# Redesigning a minibinder for a SnoaL-like domain-containing protein

The target is a SnoaL-like domain-containing protein.

Target sequence: MTMTMPGPIAKYFAADRTGGEAFADCFAETAIVRDEGQVHEGRAAILRWKSGASAKYSYTSEPFAIEQDGEKTIVLSHLTGNFPGSPIDLRYAFTLEGDRIARLEIGS

Starting binder: EVSVEEAIARARRSVRRGRRYFRRQGREREFRRQDRYFLAVMVEYFPETMTLDGRRVSRRTARAEIARAVRRALAQ

Co-folded model of the target and the binder:
């Protein structure tokens, strides 16, 4: 069986190039993002988190692997940019609810 | 505006990196199961405006060119 990337996860990485409302739309209304020890709850907070990162840094994200870990879909992506520690591979752990992202945890 | 040439270059980097990741772990069979992931990421969510050889091309043409490049890279 060929592994495929679920639509909302593909939208997440595609919207990373543009940001904005299209980015927030891939999340459920009550979604949670955990990144750098911080928790962002709801689409408004998630959009602020993404906008803040985009205002501070310029980077590209190039996904290169997808795996299943129980109910989580794991995507590995190579990030290159002007942030400290660049380049880096990050591990995105997605939990889906229907066709939306309910939870995202990002680590290295 | 995004060129098809750059999209192909990004896709090739991702394929090389993915192959290396799985191979170094002895899991190359899992890498070979990822072809639809690369096609979905590289083809489905590009901006509407793309160029090839400096000229705007239809989304259909851009998708076909990128998909061919991804499939060639996966076959190596």
């Amino acid at each position: 069986m060929t592994m495929t990337m679920p639509g909302p996860i593909a939208k997440y990485f595609a919207a990373d190039r543009t940001g904005g409302e299209a980015f927030a739309d891939c999340f459920a209304e009550t979604a949670i993002v955990r990144d750098e020890g911080q928790v962002h709850e709801g689409r408004a907070a998630i959009l602020r988190w993404k906008s803040g990162a985009s205002a501070k840094y310029s980077y590209t994200s190039e996904p290169f692997a997808i795996e299943q870990d129980g109910e989580k879909t794991i995507v590995l992506s190579h990030l290159t940019g002007n942030f400290p520690g660049s380049p880096i591979d990050l591990r995105y752990a997605f939990t889906l609810e229907g066709d939306r992202i309910a939870r995202l945890e990002i680590g290295s | 505006e995004v060129s098809v040439e750059e999209a192909i270059a990004r896709a090739r980097r991702s394929v090389r990196r993915g192959r290396r990741y799985f191979r170094r772990q002895g899991r190359e069979r899992e890498f070979r199961r990822q072809d639809r992931y690369f096609l979905a990421v590289m083809v489905e969510y590009f901006p509407e405006t793309m160029t090839l050889d400096g000229r705007r091309v239809s989304r259909r043409t851009a998708r076909a060119e990128i998909a061919r490049a991804v499939r060639r890279a996966l076959a190596q």

All structures and outcomes here are computed predictions rather than measurements, so real binding may differ.

## 1. Y21M + F46W

The first mutant combines Y21M in the binder's first helix with F46W in a loop, and it ranks worse than the starting design, which remains the template. Binder Y21 lies against target F64, A65, E67 and L76 and hydrogen-bonds to E67. Methionine, with neither ring nor hydroxyl, keeps only F64 and L76. Binder F46 grazes target R17, while tryptophan finds no lasting partner. Losing the tyrosine is the likelier cause, although the substitutions are not tested separately.

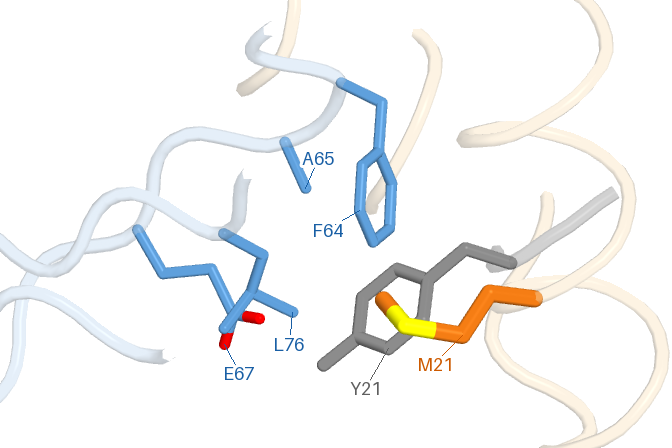
Y21M beside target F64, A65, E67 and L76, with the old side chain in gray, the new one in orange and target residues in blue. Here and below, any dashes link polar atoms that lie close in one sampled model; the discussion ignores those that don't recur across predictions.

## 2. D35Q

D35Q, in the second helix, leaves the ranking essentially unchanged and is not kept. The aspartate only brushes target T2, and glutamine makes no consistent contact. Nearby, binder R33 and Y37 lose hydrogen bonds to the target's backbone at little apparent cost. The charge at this peripheral position seems to matter little.

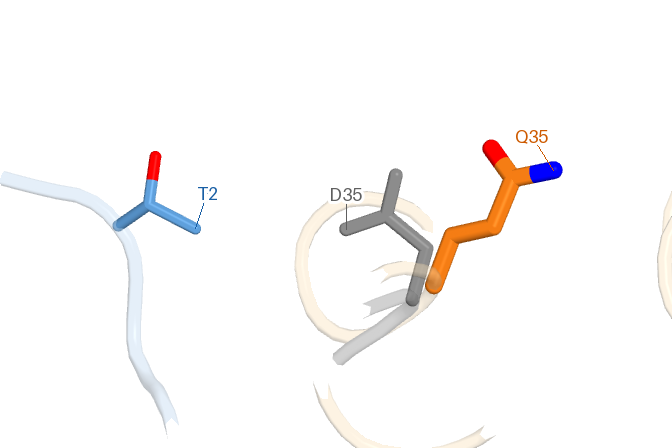
D35Q shown with target T2.

## 3. R13F

In the first helix, R13F brings a predicted loss, so the template stands. The arginine forms a salt bridge with target E62. Phenylalanine rests against E62 and target H78 but cannot complement the acid's charge. That probably explains the drop, which comes despite a new salt bridge from binder R17 to target D89.

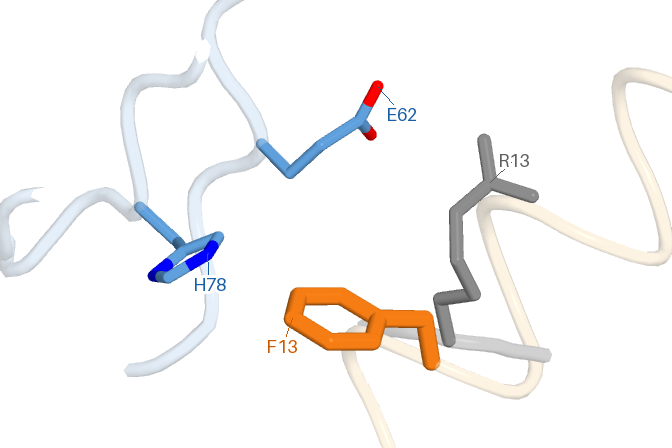
R13F alongside target E62 and H78.

## 4. R27A + Q34L

R27A + Q34L comes out behind in the prediction and is dropped. Binder R27, in the loop after the first helix, pairs with the negative charge of target E67, and alanine gives this up. In the second helix, Q34 hydrogen-bonds to the backbone of target I66, whereas leucine only skims target M3 and I66. Both substitutions remove a polar interaction with little in return, so either could be responsible.

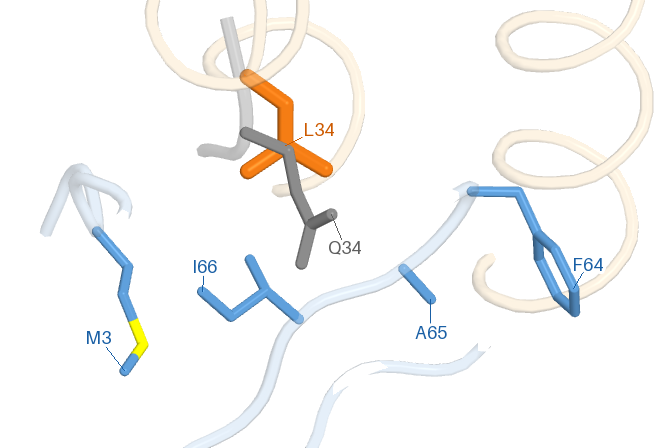
Q34L with target M3, F64, A65 and I66.

## 5. G18F + Y37F

With G18F + Y37F, the design ranks far worse, and the template is unchanged. The mutant cannot be placed reliably on the target, so there are no new contacts to interpret. In the template, G18 of the first helix sits just within reach of target F64, where a bulky ring may not fit. Y37, in the second helix, hydrogen-bonds to the backbone of target P63 and F64, which a phenylalanine side chain cannot do. The two effects cannot be separated here.

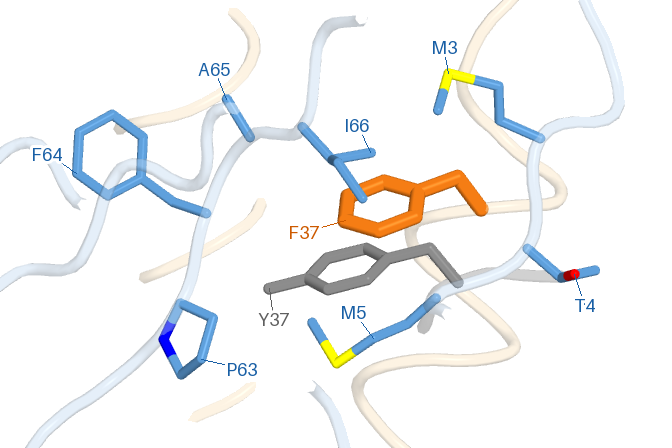
The site of Y37F, with target M3 to M5 and P63 to I66.

## 6. Y45L

Y45L, at the end of the second helix, is predicted to be tolerated, but offers no clear gain and is not adopted. Tyrosine covers A10, K11 and A14 on a target helix. Leucine meets target F13 instead, while binder E44 picks up the contact with A10. One nonpolar contact patch appears to stand in for another.

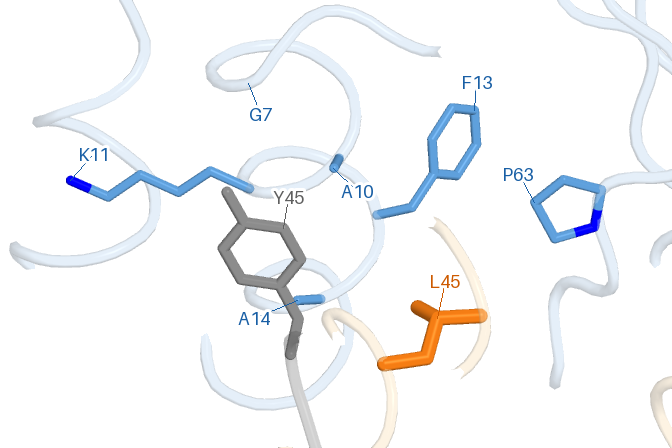
Y45L near target A10, K11, F13 and A14.

## 7. Y45Q

Y45Q also ranks about level with the template, which keeps its tyrosine. Glutamine leaves the ring's partners to lie against target F13 and hydrogen-bond to the backbone of target S61. Since aromatic, aliphatic and polar residues all fare similarly, the position looks permissive.

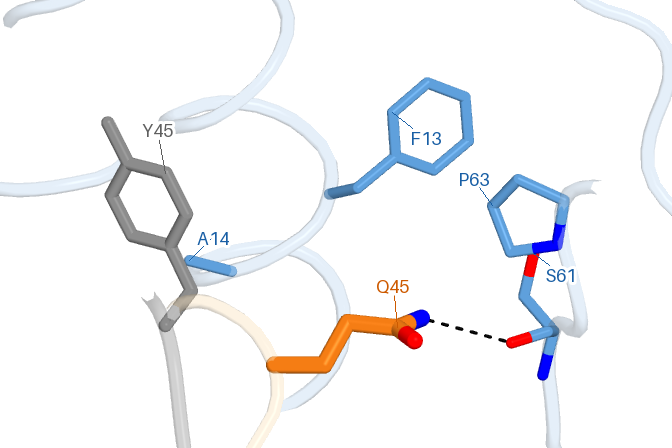
Y45Q with target F13, A14, S61 and P63, the old binder overlaid on the new pose.

## 8. G18T + D35T

Predicted binding is weaker for G18T + D35T, and neither substitution is retained. Binder T18 makes fuller contact with target F64 than glycine does and hydrogen-bonds to target H78, while T35 has no regular partner. However, the binder shifts. Its R13 loses the salt bridge to target E62, S14 its hydrogen bond to target P63, and R17 its contact with target F64. New contacts form elsewhere, but apparently do not compensate. Added bulk at position 18 may be nudging the first helix out of place.

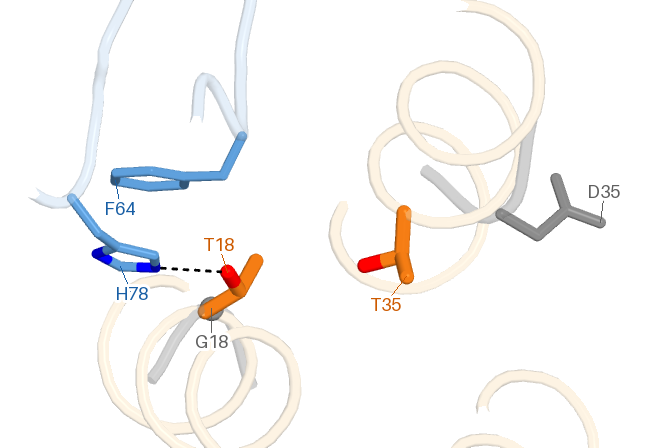
G18T + D35T with target F64 and H78, the old binder superimposed on the new pose.

## 9. R10V + V41L

R10V + V41L ranks better and becomes the template. In the first helix, R10 forms a salt bridge with target E62 but also sits near the positive charge of target R17. Valine still touches E62 and avoids that repulsion. In the second helix, V41 contacts target M5, and the longer leucine reaches target P63 as well. Binder Y45 also trades target A10 and K11 for target R17 and the backbone of S61. Charge relief, fuller hydrophobic packing or both could underlie the gain.

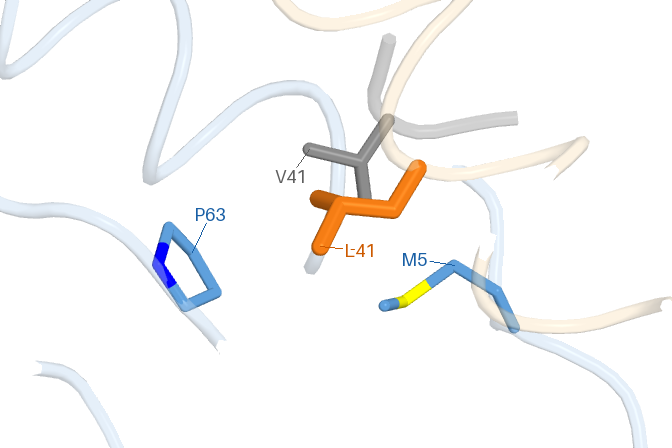
V41L next to target M5 and P63.

## 10. R17F + L41A

R17F + L41A is predicted to be damaging, so the new template holds. Binder R17, in the first helix, does double duty: it lies along target F64 and H78 while its charged tip pairs with target E62. Phenylalanine preserves the packing but not the salt bridge. Alanine at 41 no longer reaches target M5 or P63. Both losses plausibly contribute.

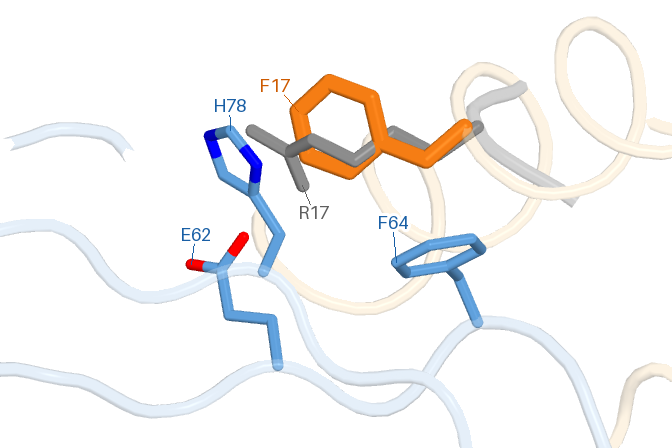
Binder R17F with target E62, F64 and H78.

## 11. Y37A

Y37A comes out ahead in the prediction and is carried forward. In the template it replaces, Y37 contacts target M3, T4, M5 and I66 and hydrogen-bonds to the backbone of M3, no longer to P63 and F64 as at the start. Alanine still touches M3, T4 and M5. Meanwhile, binder F38 gains target I66, L41 gains target F13, and P47 gains target T18. Removing the large ring may let the second helix and the loop after it settle closer. A residue with many contacts can still be in its neighbours' way.

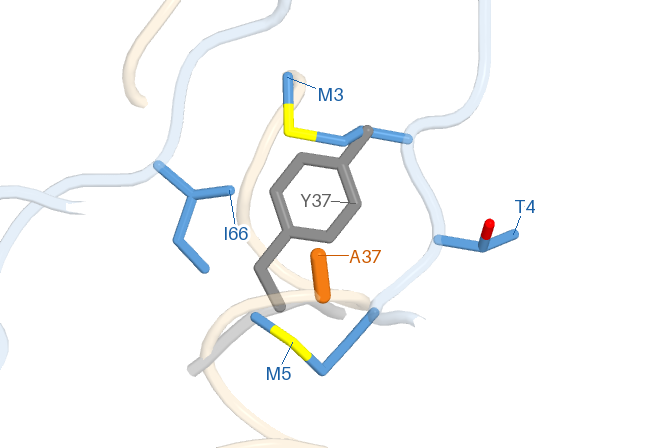
Y37A among target M3, T4, M5 and I66.

## 12. S14R

S14R, in the first helix, produces a large predicted loss and is discarded. Serine sits against target F64 and hydrogen-bonds to the backbone of target P63. Arginine spreads over target E62, P63 and F64 without making that bond. Binder F22, F46 and P47 also lose contacts, and binder E30 ends up near the like charge of target E67. The site probably suits a short polar side chain, with a long one disturbing the wider fit.

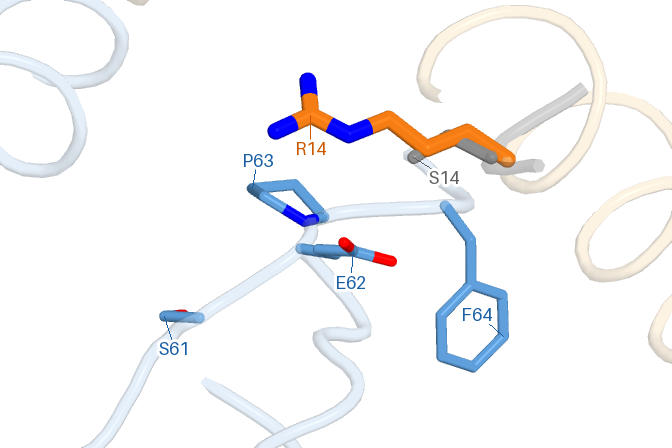
S14R beside target S61, E62, P63 and F64.

## 13. V2E + S14W

The V2E + S14W mutant ranks worse, leaving the template as it is. Near the binder's N-terminus, glutamate turns a glancing contact with target R17 into a salt bridge. Tryptophan at 14 leans on target E62 and P63 but, like arginine, forfeits the serine's hydrogen bond. This again suggests that position 14 favors a small hydrogen-bonding residue, and any benefit from V2E is hidden.

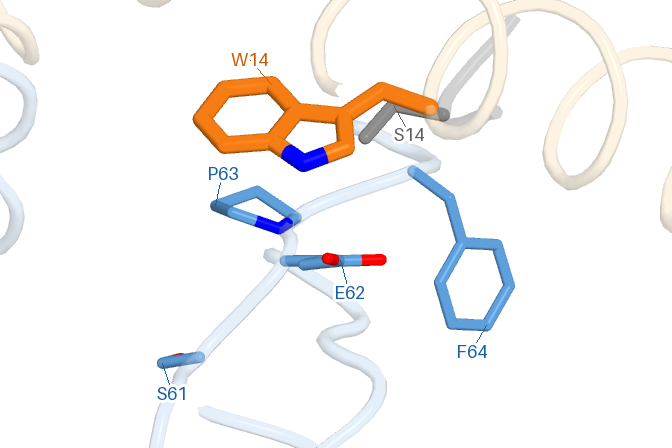
S14W with the target stretch from S61 to F64.

## 14. Y45I

Y45I makes no appreciable difference to the ranking and is not taken up. Binder Y45 now contacts target F13, R17 and P63, with hydrogen bonds to R17 and the backbone of target S61. Isoleucine touches target F13, A14 and R17 without those bonds, and binder E48 loses its salt bridge to target R17. The contacts do not explain why this costs so little, but the result matches the earlier tolerance here.

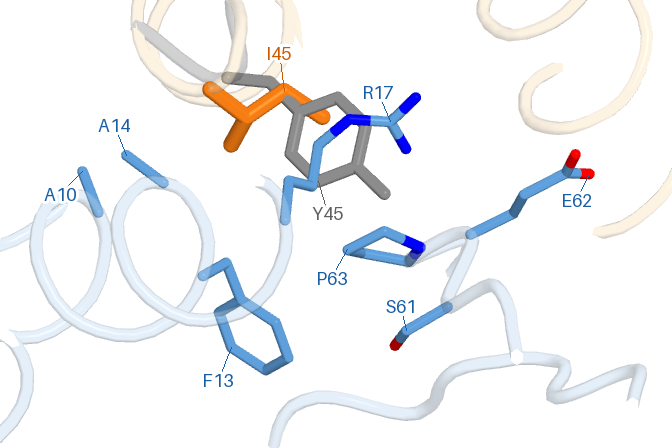
Y45I near target F13, A14, R17, S61 and P63.

## 15. R17F + P47K

For R17F + P47K, predicted binding is far weaker, and the template stays. Phenylalanine again keeps target F64 and H78 while sacrificing the salt bridge to target E62. Binder P47, in the loop after the second helix, rests on target A14 and T18, and lysine holds neither. Binder A37 and F38 lose contacts too. Proline's rigidity may help shape this loop, though its share of the loss is not isolated.

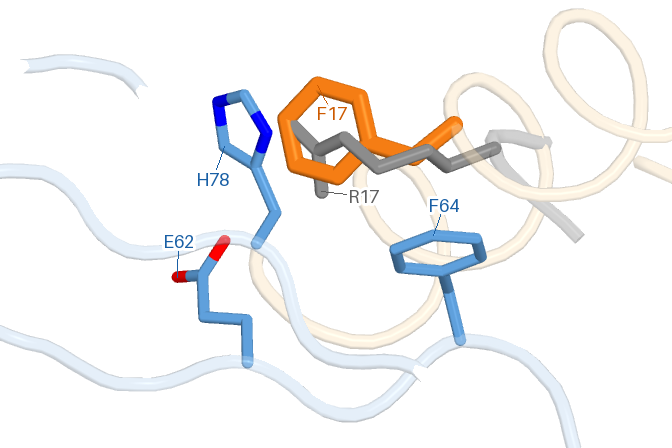
Binder R17F beside target E62, F64 and H78.

## 16. L74Y

L74Y, in the third helix, yields a predicted gain and joins the template. Neither leucine nor tyrosine makes sustained contact with the target. The only addition at the interface is between binder F38 and target P63. An indirect effect on how the binder's helices sit is possible, but the contacts do not establish a cause.

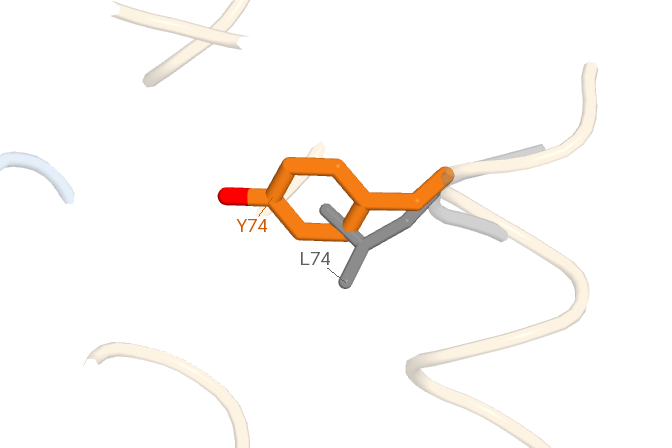
L74Y, with no target residue close enough to be drawn.

## The final design and what the target favors

The best design carries R10V + Y37A + V41L + L74Y. It ranks far better than the starting binder, and its interface is predicted with confidence.

Final binder: EVSVEEAIAVARRSVRRGRRYFRRQGREREFRRQDRAFLALMVEYFPETMTLDGRRVSRRTARAEIARAVRRAYAQ

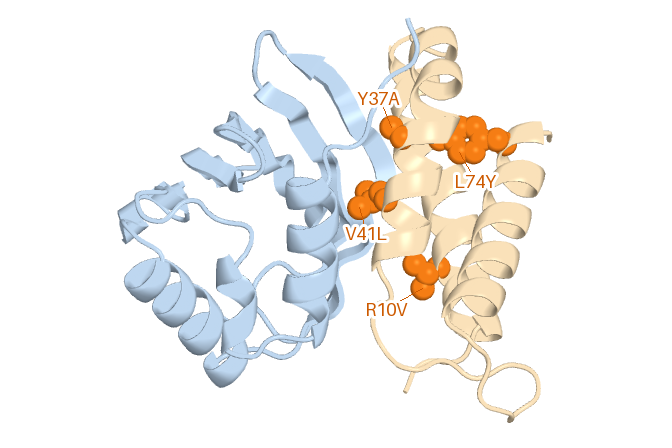
The whole final complex, with the target in pale blue, the binder in pale orange and side chains that differ from the start as orange spheres.

The predictions favor a binder that meets the target strand from S61 to E67 with both charge and packing. Binder R13 and R17 pair with target E62, and R27 with target E67. Binder Y21 supplies a ring for target F64 and L76 and a hydrogen bond to E67. Small, polar S14 and the amide of Q34 hydrogen-bond to the strand's backbone.

On the binder's second helix, the preference is for nonpolar side chains of the appropriate size: alanine at 37 against target M3 to M5, phenylalanine at 38 against target P63, F64 and I66, and leucine at 41 among target M5, A10, F13 and P63. In the following loop, binder P47 rests on the target helix and E48 pairs with target R17. Binder positions 35 and 45 tolerate the single substitutions tried, and tyrosine at 74 is favored for reasons that remain unclear.

The predictions argue against trading the salt bridges of binder R13 or R17 for aromatic packing, and against large residues at 14. With less certainty, because the evidence comes from paired substitutions, they also discourage bulk at binder position 18, a positive charge at 10 near target R17, and giving up Y21, R27, Q34 or P47.